Interviewer: A phenylalanine sits on one strand of our target, a MoaD/ThiS family protein from a Planctomycetaceae bacterium, facing a 63-residue minibinder.

The target sequence is: MLVVNLGSMSHITVEFFGIPRERAGTSCVQIEATTLGQVVEQLAGQFPEFANHCFDDNEISTHCLVAVNAIHFTRDLNWKLAPGDTVQFLSADVGG

The starting binder is: SMSPEEVFSFVAAIVQIWRKSPKKRPFVRRLREELKALGQENAFIEGLLQYLKAENEAEEAAR

This is the structural model for those sequences.
């Protein structure tokens, strides 16, 4: 069971732009995840300064935009990800 | 509201992502819908979205 799951999980490329990039200290990272929620969870563990500004109680902050594969914008933590997918984080500071 | 630096950073990010999008026309529409849902409205941002829409049309016409 766990071996099959490890074999079916692949790297997701997370790209950081603008303020998210400054807070993460890098432009990109590879992580293993099958949902956007797992991406959020792992980024919170690996990049506490980024998470402190971009996540709010394990939710994506309204100050942050998230794109998947440069095609879809989503805030749904149940959004499914496939091997080779990319997730883009950028600021959407909507005033105040 | 965003500072001038934050606006430029946002625009740069959007253009970078848009340039590699395999679905450039839907990308612009979806970005507009997401910003609207977040209550983000700004004449400069609207100008960016119209620019990207025009670029898509020009690229399609050249093909």
């Amino acid at each position: 069971m766990l071996v099959v799951n490890l074999g079916s999980m692949s790297h997701i490329t997370v790209e950081f732009f603008g303020i998210p990039r400054e807070r993460a200290g890098t432009s990109c990272v590879q992580i293993e995840a099958t949902t956007l929620g797992q991406v959020v969870e792992q980024l919170a563990g690996q990049f506490p300064e980024f998470a402190n500004h971009c996540f709010d109680d394990n939710e994506i902050s309204t100050h942050c935009l998230v794109a998947v594969n440069a095609i879809h914008f989503t805030r749904d933590l149940n959004w499914k990800l496939a091997p080779g997918d990319t997730v883009q984080f950028l600021s959407a500071d909507v005033g105040g | 509201s965003m500072s001038p630096e934050e606006v430029f950073s946002f625009v740069a990010a959007i253009v970078q992502i848009w340039r590699k999008s395999p679905k450039k026309r839907p990308f612009v529409r979806r970005l507009r819908e997401e910003l609207k849902a977040l209550g983000q409205e700004n004449a400069f941002i609207e100008g960016l979205l119209q620019y990207l829409k025009a670029e898509n049309e020009a690229e399609e016409a050249a093909r």

How do they meet?

Designer: That residue is target F73, and the binder's second helix lies against it and nearby L65 and I71. The first helix covers target F17 and L90. Every structure and binding verdict here comes from computation, with no experimental measurement behind it. Each step is compared with the reference, meaning the best design so far.

Interviewer: Binder L31, in the second helix, rests against target F73. Would you estimate that L31K improves, impairs or maintains binding?

Designer: It likely impairs it severely, so the starting design stays the reference. The binder is modelled in a different pose, where lysine has no lasting contact with the target. A charge is probably hard to accommodate on this hydrophobic face.

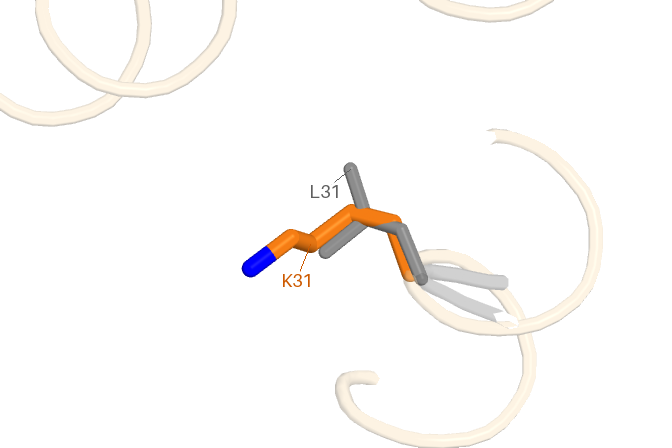
Close-up of L31K, with the old side chain gray and the new one orange; target residues, blue in these close-ups, are too distant to appear here. Throughout, dashed lines are the polar contacts of just the one model drawn; some don't hold up in repeat predictions, and the text doesn't count them.

Interviewer: Binder F27, a turn earlier, also touches target F73. Is binding stronger or weaker with F27M?

Designer: Much weaker, the prediction says, and F27 stays. No reliable bound arrangement emerges, so there are no new contacts to read. A flexible methionine may be a poor replacement for a broad, rigid ring.

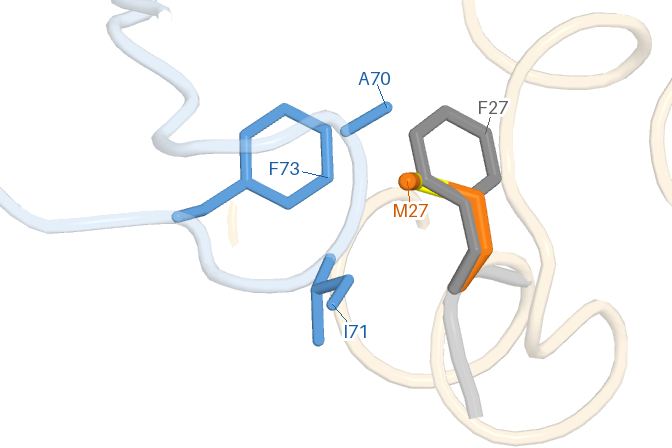
F27M, shown with target A70, I71 and F73.

Interviewer: In the first helix, binder I17 sits among target F17, A70, Q88 and L90. Does I17M favour binding or disfavour it?

Designer: It strongly disfavours predicted binding, so I17 is kept. Methionine still reaches target F17, Q88 and L90 but trades A70 for F73, while binder Q40 loses its packing against target V94. The branched shape of isoleucine seems to matter beyond simply being hydrophobic.

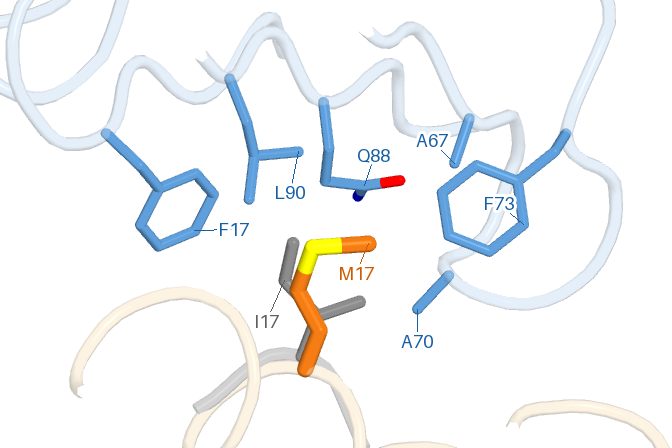
I17M among target F17, A67, A70, F73, Q88 and L90.

Interviewer: L31Y puts an aromatic ring in place of the binder leucine touching target F73. What is your estimate?

Designer: It likely impairs binding badly, and is set aside. The variant cannot be placed on the target with any certainty. Lysine and tyrosine are both longer and more polar than leucine, which suggests a need for a compact hydrocarbon here.

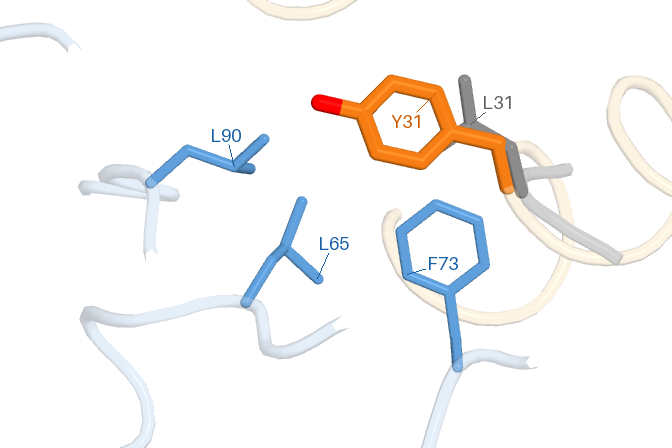
L31Y beside target L65, F73 and L90.

Interviewer: Binder F10, in the first helix, lies against target L65 and L90. Stronger or weaker with F10V?

Designer: Weaker, as modelled, so F10 remains. Valine touches target S91 and V94 instead. Binder I14 also leaves target L90, and binder R30 loses its hydrogen bond to the backbone of target I71. The smaller side chain probably cannot span the same hydrophobic patch.

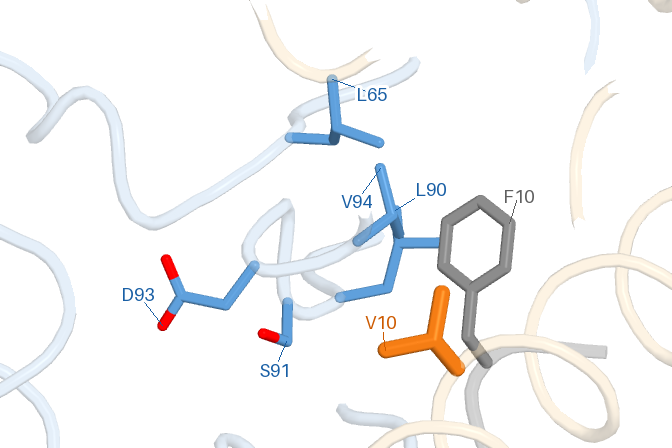
F10V with target L65, L90, S91, D93 and V94.

Interviewer: Binder S21, in the loop between these helices, touches target A70 and hydrogen-bonds to its backbone. Does S21Q favour binding or disfavour it?

Designer: It is predicted to disfavour it heavily, and serine stays. The variant finds no convincing position on the target. Glutamine can form hydrogen bonds too, but its polar group may extend too far for such a close approach.

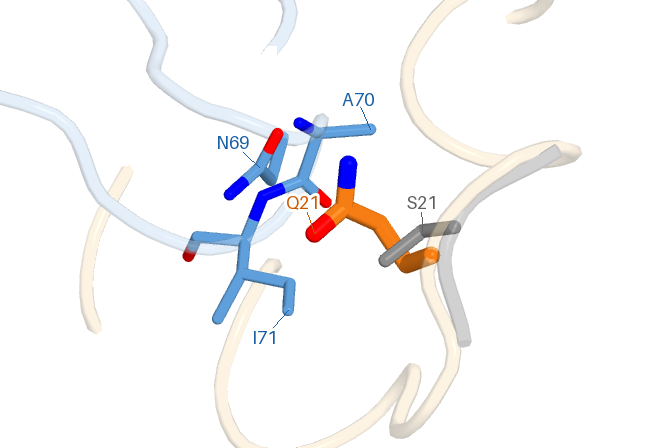
S21Q next to target N69, A70 and I71.

Interviewer: F27L replaces the binder ring against target F73 with a branched side chain. Does that improve, impair or maintain binding?

Designer: It likely impairs it greatly, leaving the reference unchanged. As with methionine, there is no dependable model of the complex. Both replacements are hydrophobic, so I infer that the ring's size or flatness is what counts.

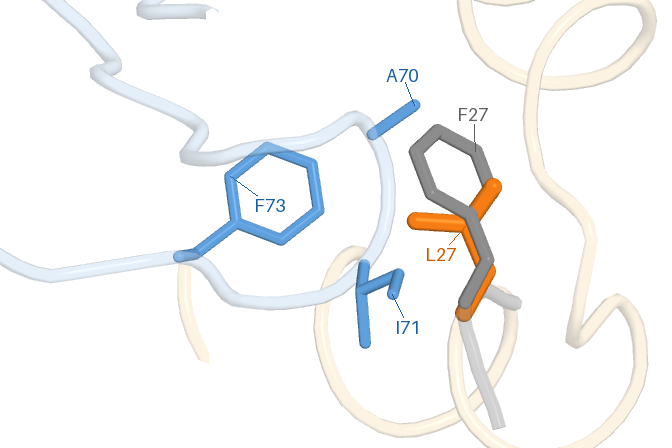
F27L, shown with target A70, I71 and F73.

Interviewer: Binder A13, in the first helix, tucks against target F17 and L90. Which word fits binding with A13T, stronger or weaker?

Designer: Weaker, by prediction, so alanine is retained. Threonine touches the same residues, but binder E6 loses target I19 and binder F10 loses target L90. Its extra bulk may nudge the helix away from the surface.

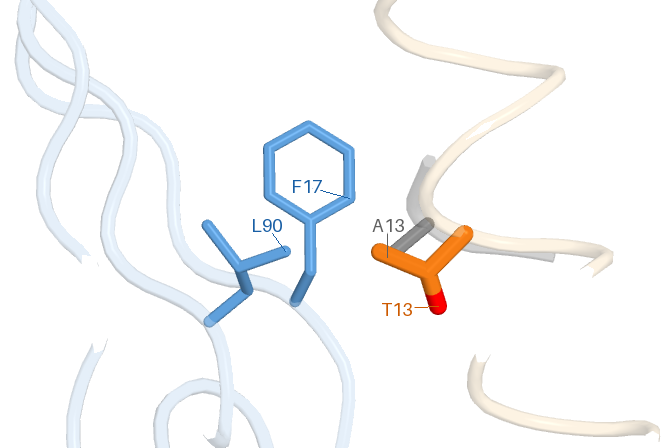
A13T beside target F17 and L90.

Interviewer: Binder Q40, in the loop after the second helix, touches target V94 and hydrogen-bonds to its backbone. Does Q40M favour binding or disfavour it?

Designer: It favours it in the prediction, and this variant becomes the reference. Methionine only grazes target A92 and V94. Elsewhere, binder M2 and F10 gain target A92, and binder R30 gains target F73 while losing its hydrogen bond to I71. Binder E6 leaves target I19. The benefit may come from that resettling, since methionine's own contacts hardly explain it.

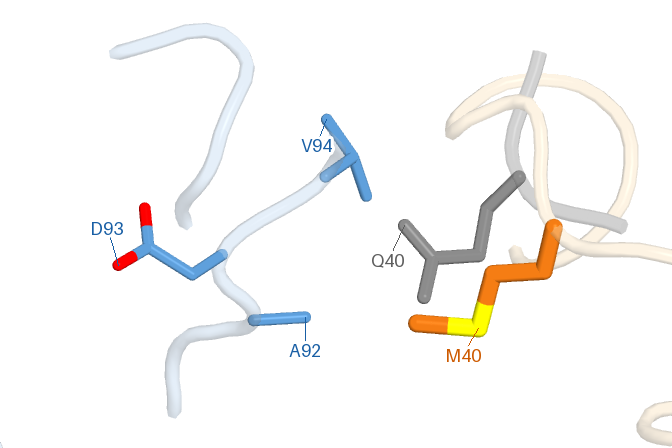
Q40M near target A92, D93 and V94.

Interviewer: Binder R30, in the second helix, now lies along target I71, H72 and F73. How do you estimate R30S affects binding?

Designer: It likely improves it, so the reference now carries Q40M+R30S. Serine hydrogen-bonds to the backbone of target F73. Binder F27, E34 and L35 gain packing against target I71, R75 and L65 respectively, though binder F10 loses target S91 and binder L38 loses target H63. A short polar side chain plausibly lets the helix sit closer to the strand.

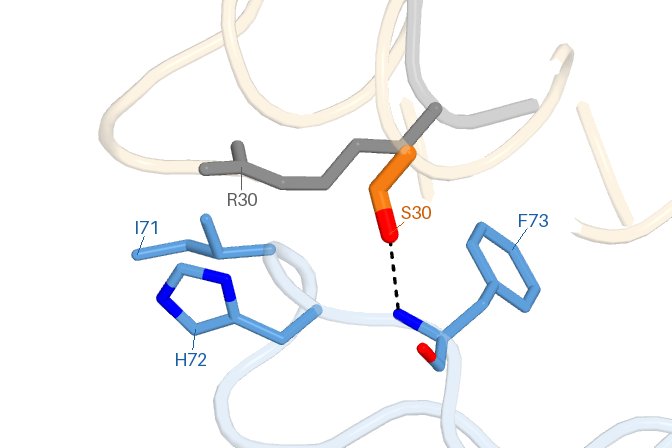
R30S alongside target I71, H72 and F73.

Interviewer: A13S adds a hydroxyl to the binder alanine facing target F17 and L90. Stronger or weaker?

Designer: Neither; predicted binding is about equal, and A13 stays. Serine keeps target L90 but loses F17. Taken with threonine, which was tried on an earlier reference, this suggests that small size matters more here than strict hydrophobicity.

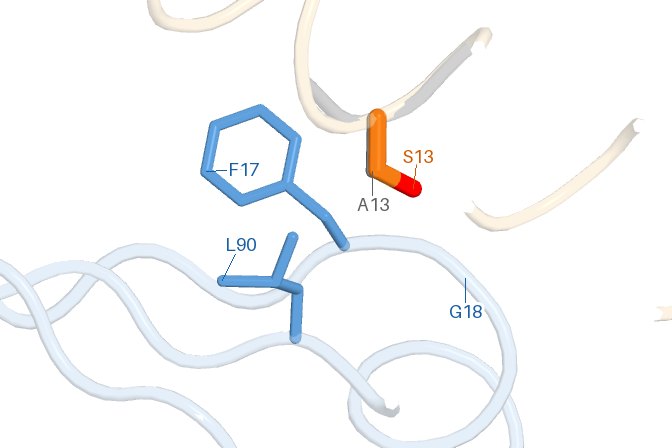
A13S with target F17, G18 and L90.

Interviewer: Binder E34, in the second helix, touches target L65, F73 and R75, forming a salt bridge with that arginine. Does E34M favour binding or disfavour it?

Designer: Neither, it seems from the prediction, so E34 is kept. Methionine lies against target F73, T74 and R75, giving up L65 and the salt bridge. Its nonpolar packing may roughly repay the lost attraction between charges.

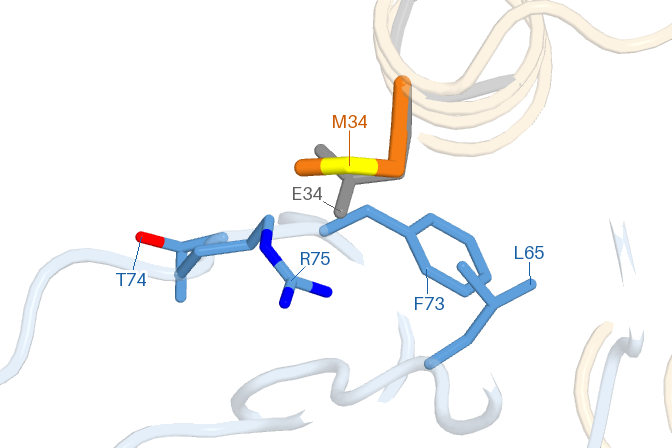
E34M among target L65, F73, T74 and R75.

Interviewer: Binder S9, in the first helix, just brushes target G18 and I19. Would S9M improve, impair or maintain binding?

Designer: It likely maintains it, and is not carried forward. Methionine settles against target G18, while binder E34 loses target L65 and binder L38 loses target R75. An added contact at the rim apparently brings no net benefit.

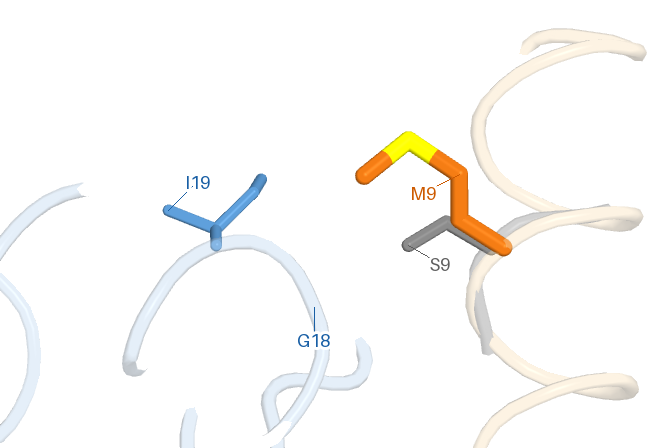
S9M near target G18 and I19.

Interviewer: Binder P26, early in the second helix, makes only glancing contact with target I71. Is binding stronger or weaker with P26E?

Designer: About equal, as computed, so the reference stands. Glutamate rests against target I71 and H72, while binder E34 loses target L65. The gain and loss may cancel.

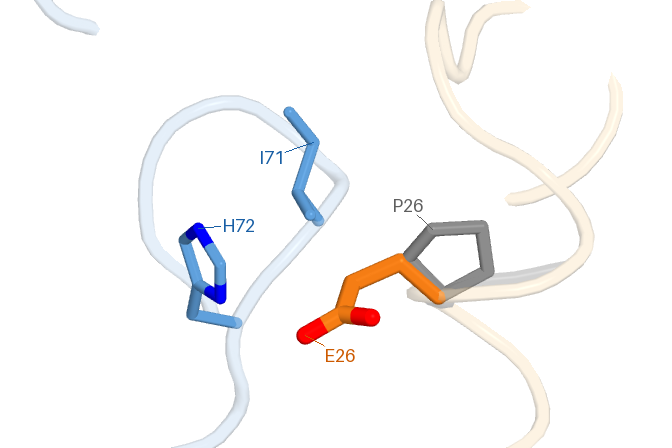
P26E beside target I71 and H72.

Interviewer: Binder E6, in the first helix, sits near target D93, another negative charge. Is E6Q favourable or unfavourable for binding?

Designer: Neither, by prediction, and E6 remains. Glutamine removes the like-charge pairing and only skims target D93, while binder L38 loses target R75 and V94. Water may screen the repulsion enough that removing it gains little.

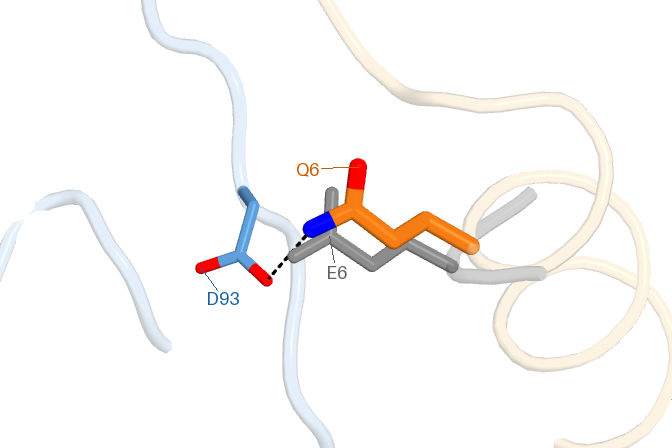
E6Q next to target D93.

Interviewer: S9D puts a charge where the binder's serine lightly meets target G18 and I19. Your estimate?

Designer: It likely maintains binding, and the reference keeps serine. Aspartate makes no persistent contact with the target. With both methionine and aspartate tolerated, this position probably contributes little.

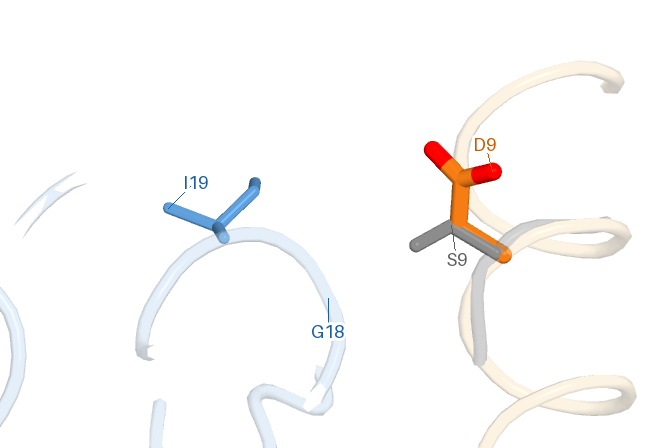
S9D near target G18 and I19.

Interviewer: Binder L38, late in the second helix, contacts target T62, R75 and V94. Stronger or weaker with L38D?

Designer: Neither; expected binding is about equal, so leucine stays. Aspartate forms a salt bridge with target R75 and keeps V94, but loses T62. Binder I14 gains target F73, binder E34 loses its packing against target R75, and binder E6 is no longer close to target D93. The new charge pairing may offset the lost hydrophobic contact.

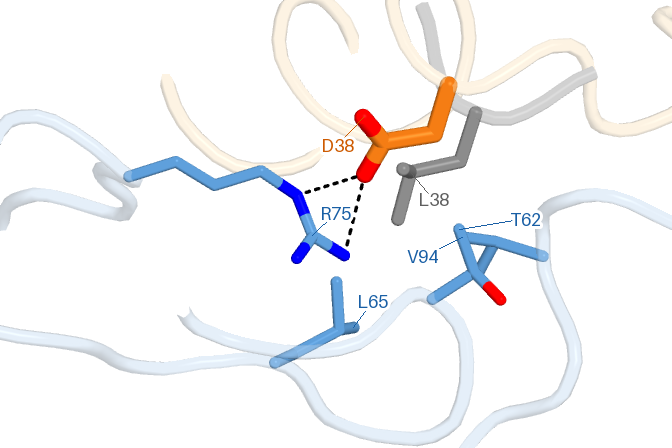
L38D with target T62, L65, R75 and V94.

Interviewer: Which design comes out best overall?

Designer: The one carrying Q40M+R30S. It is predicted to bind far better than the starting design, and its interface is modelled with confidence.

Its sequence is: SMSPEEVFSFVAAIVQIWRKSPKKRPFVRSLREELKALGMENAFIEGLLQYLKAENEAEEAAR

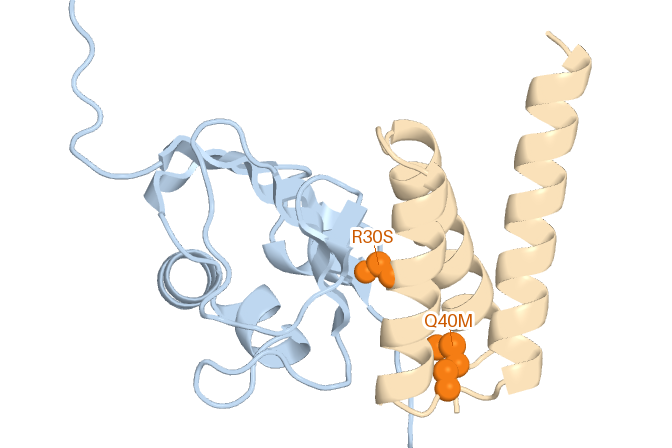
The whole final complex, with the target pale blue, the binder pale orange and the side chains of Q40M+R30S as orange spheres.

Interviewer: What does this target want from a binder?

Designer: The predictions favour a closely fitted hydrophobic face over target F17, L65, F73 and L90. On the binder, that means aromatic rings at F10 and F27, branched hydrocarbons at I17 and L31, and a small residue, alanine or serine, at position 13. They also favour serines at binder positions 21 and 30, which hydrogen-bond to the target backbone at A70 and F73. Methionine is preferred to glutamine at binder position 40, near target V94, though its effect may be indirect.

Binder positions 6, 9, 26, 34 and 38 are more forgiving: the substitutions tried there leave predicted binding about level, even when a salt bridge comes or goes. What the predictions advise against is removing the binder's rings at 10 or 27, putting threonine at 13, lengthening S21, or placing a charged or bulky polar side chain at 31. Even an exchange of one hydrophobic residue for another, such as I17M, can be very costly in the models, so the centre of this site appears to need the matching shape as well as the matching chemistry.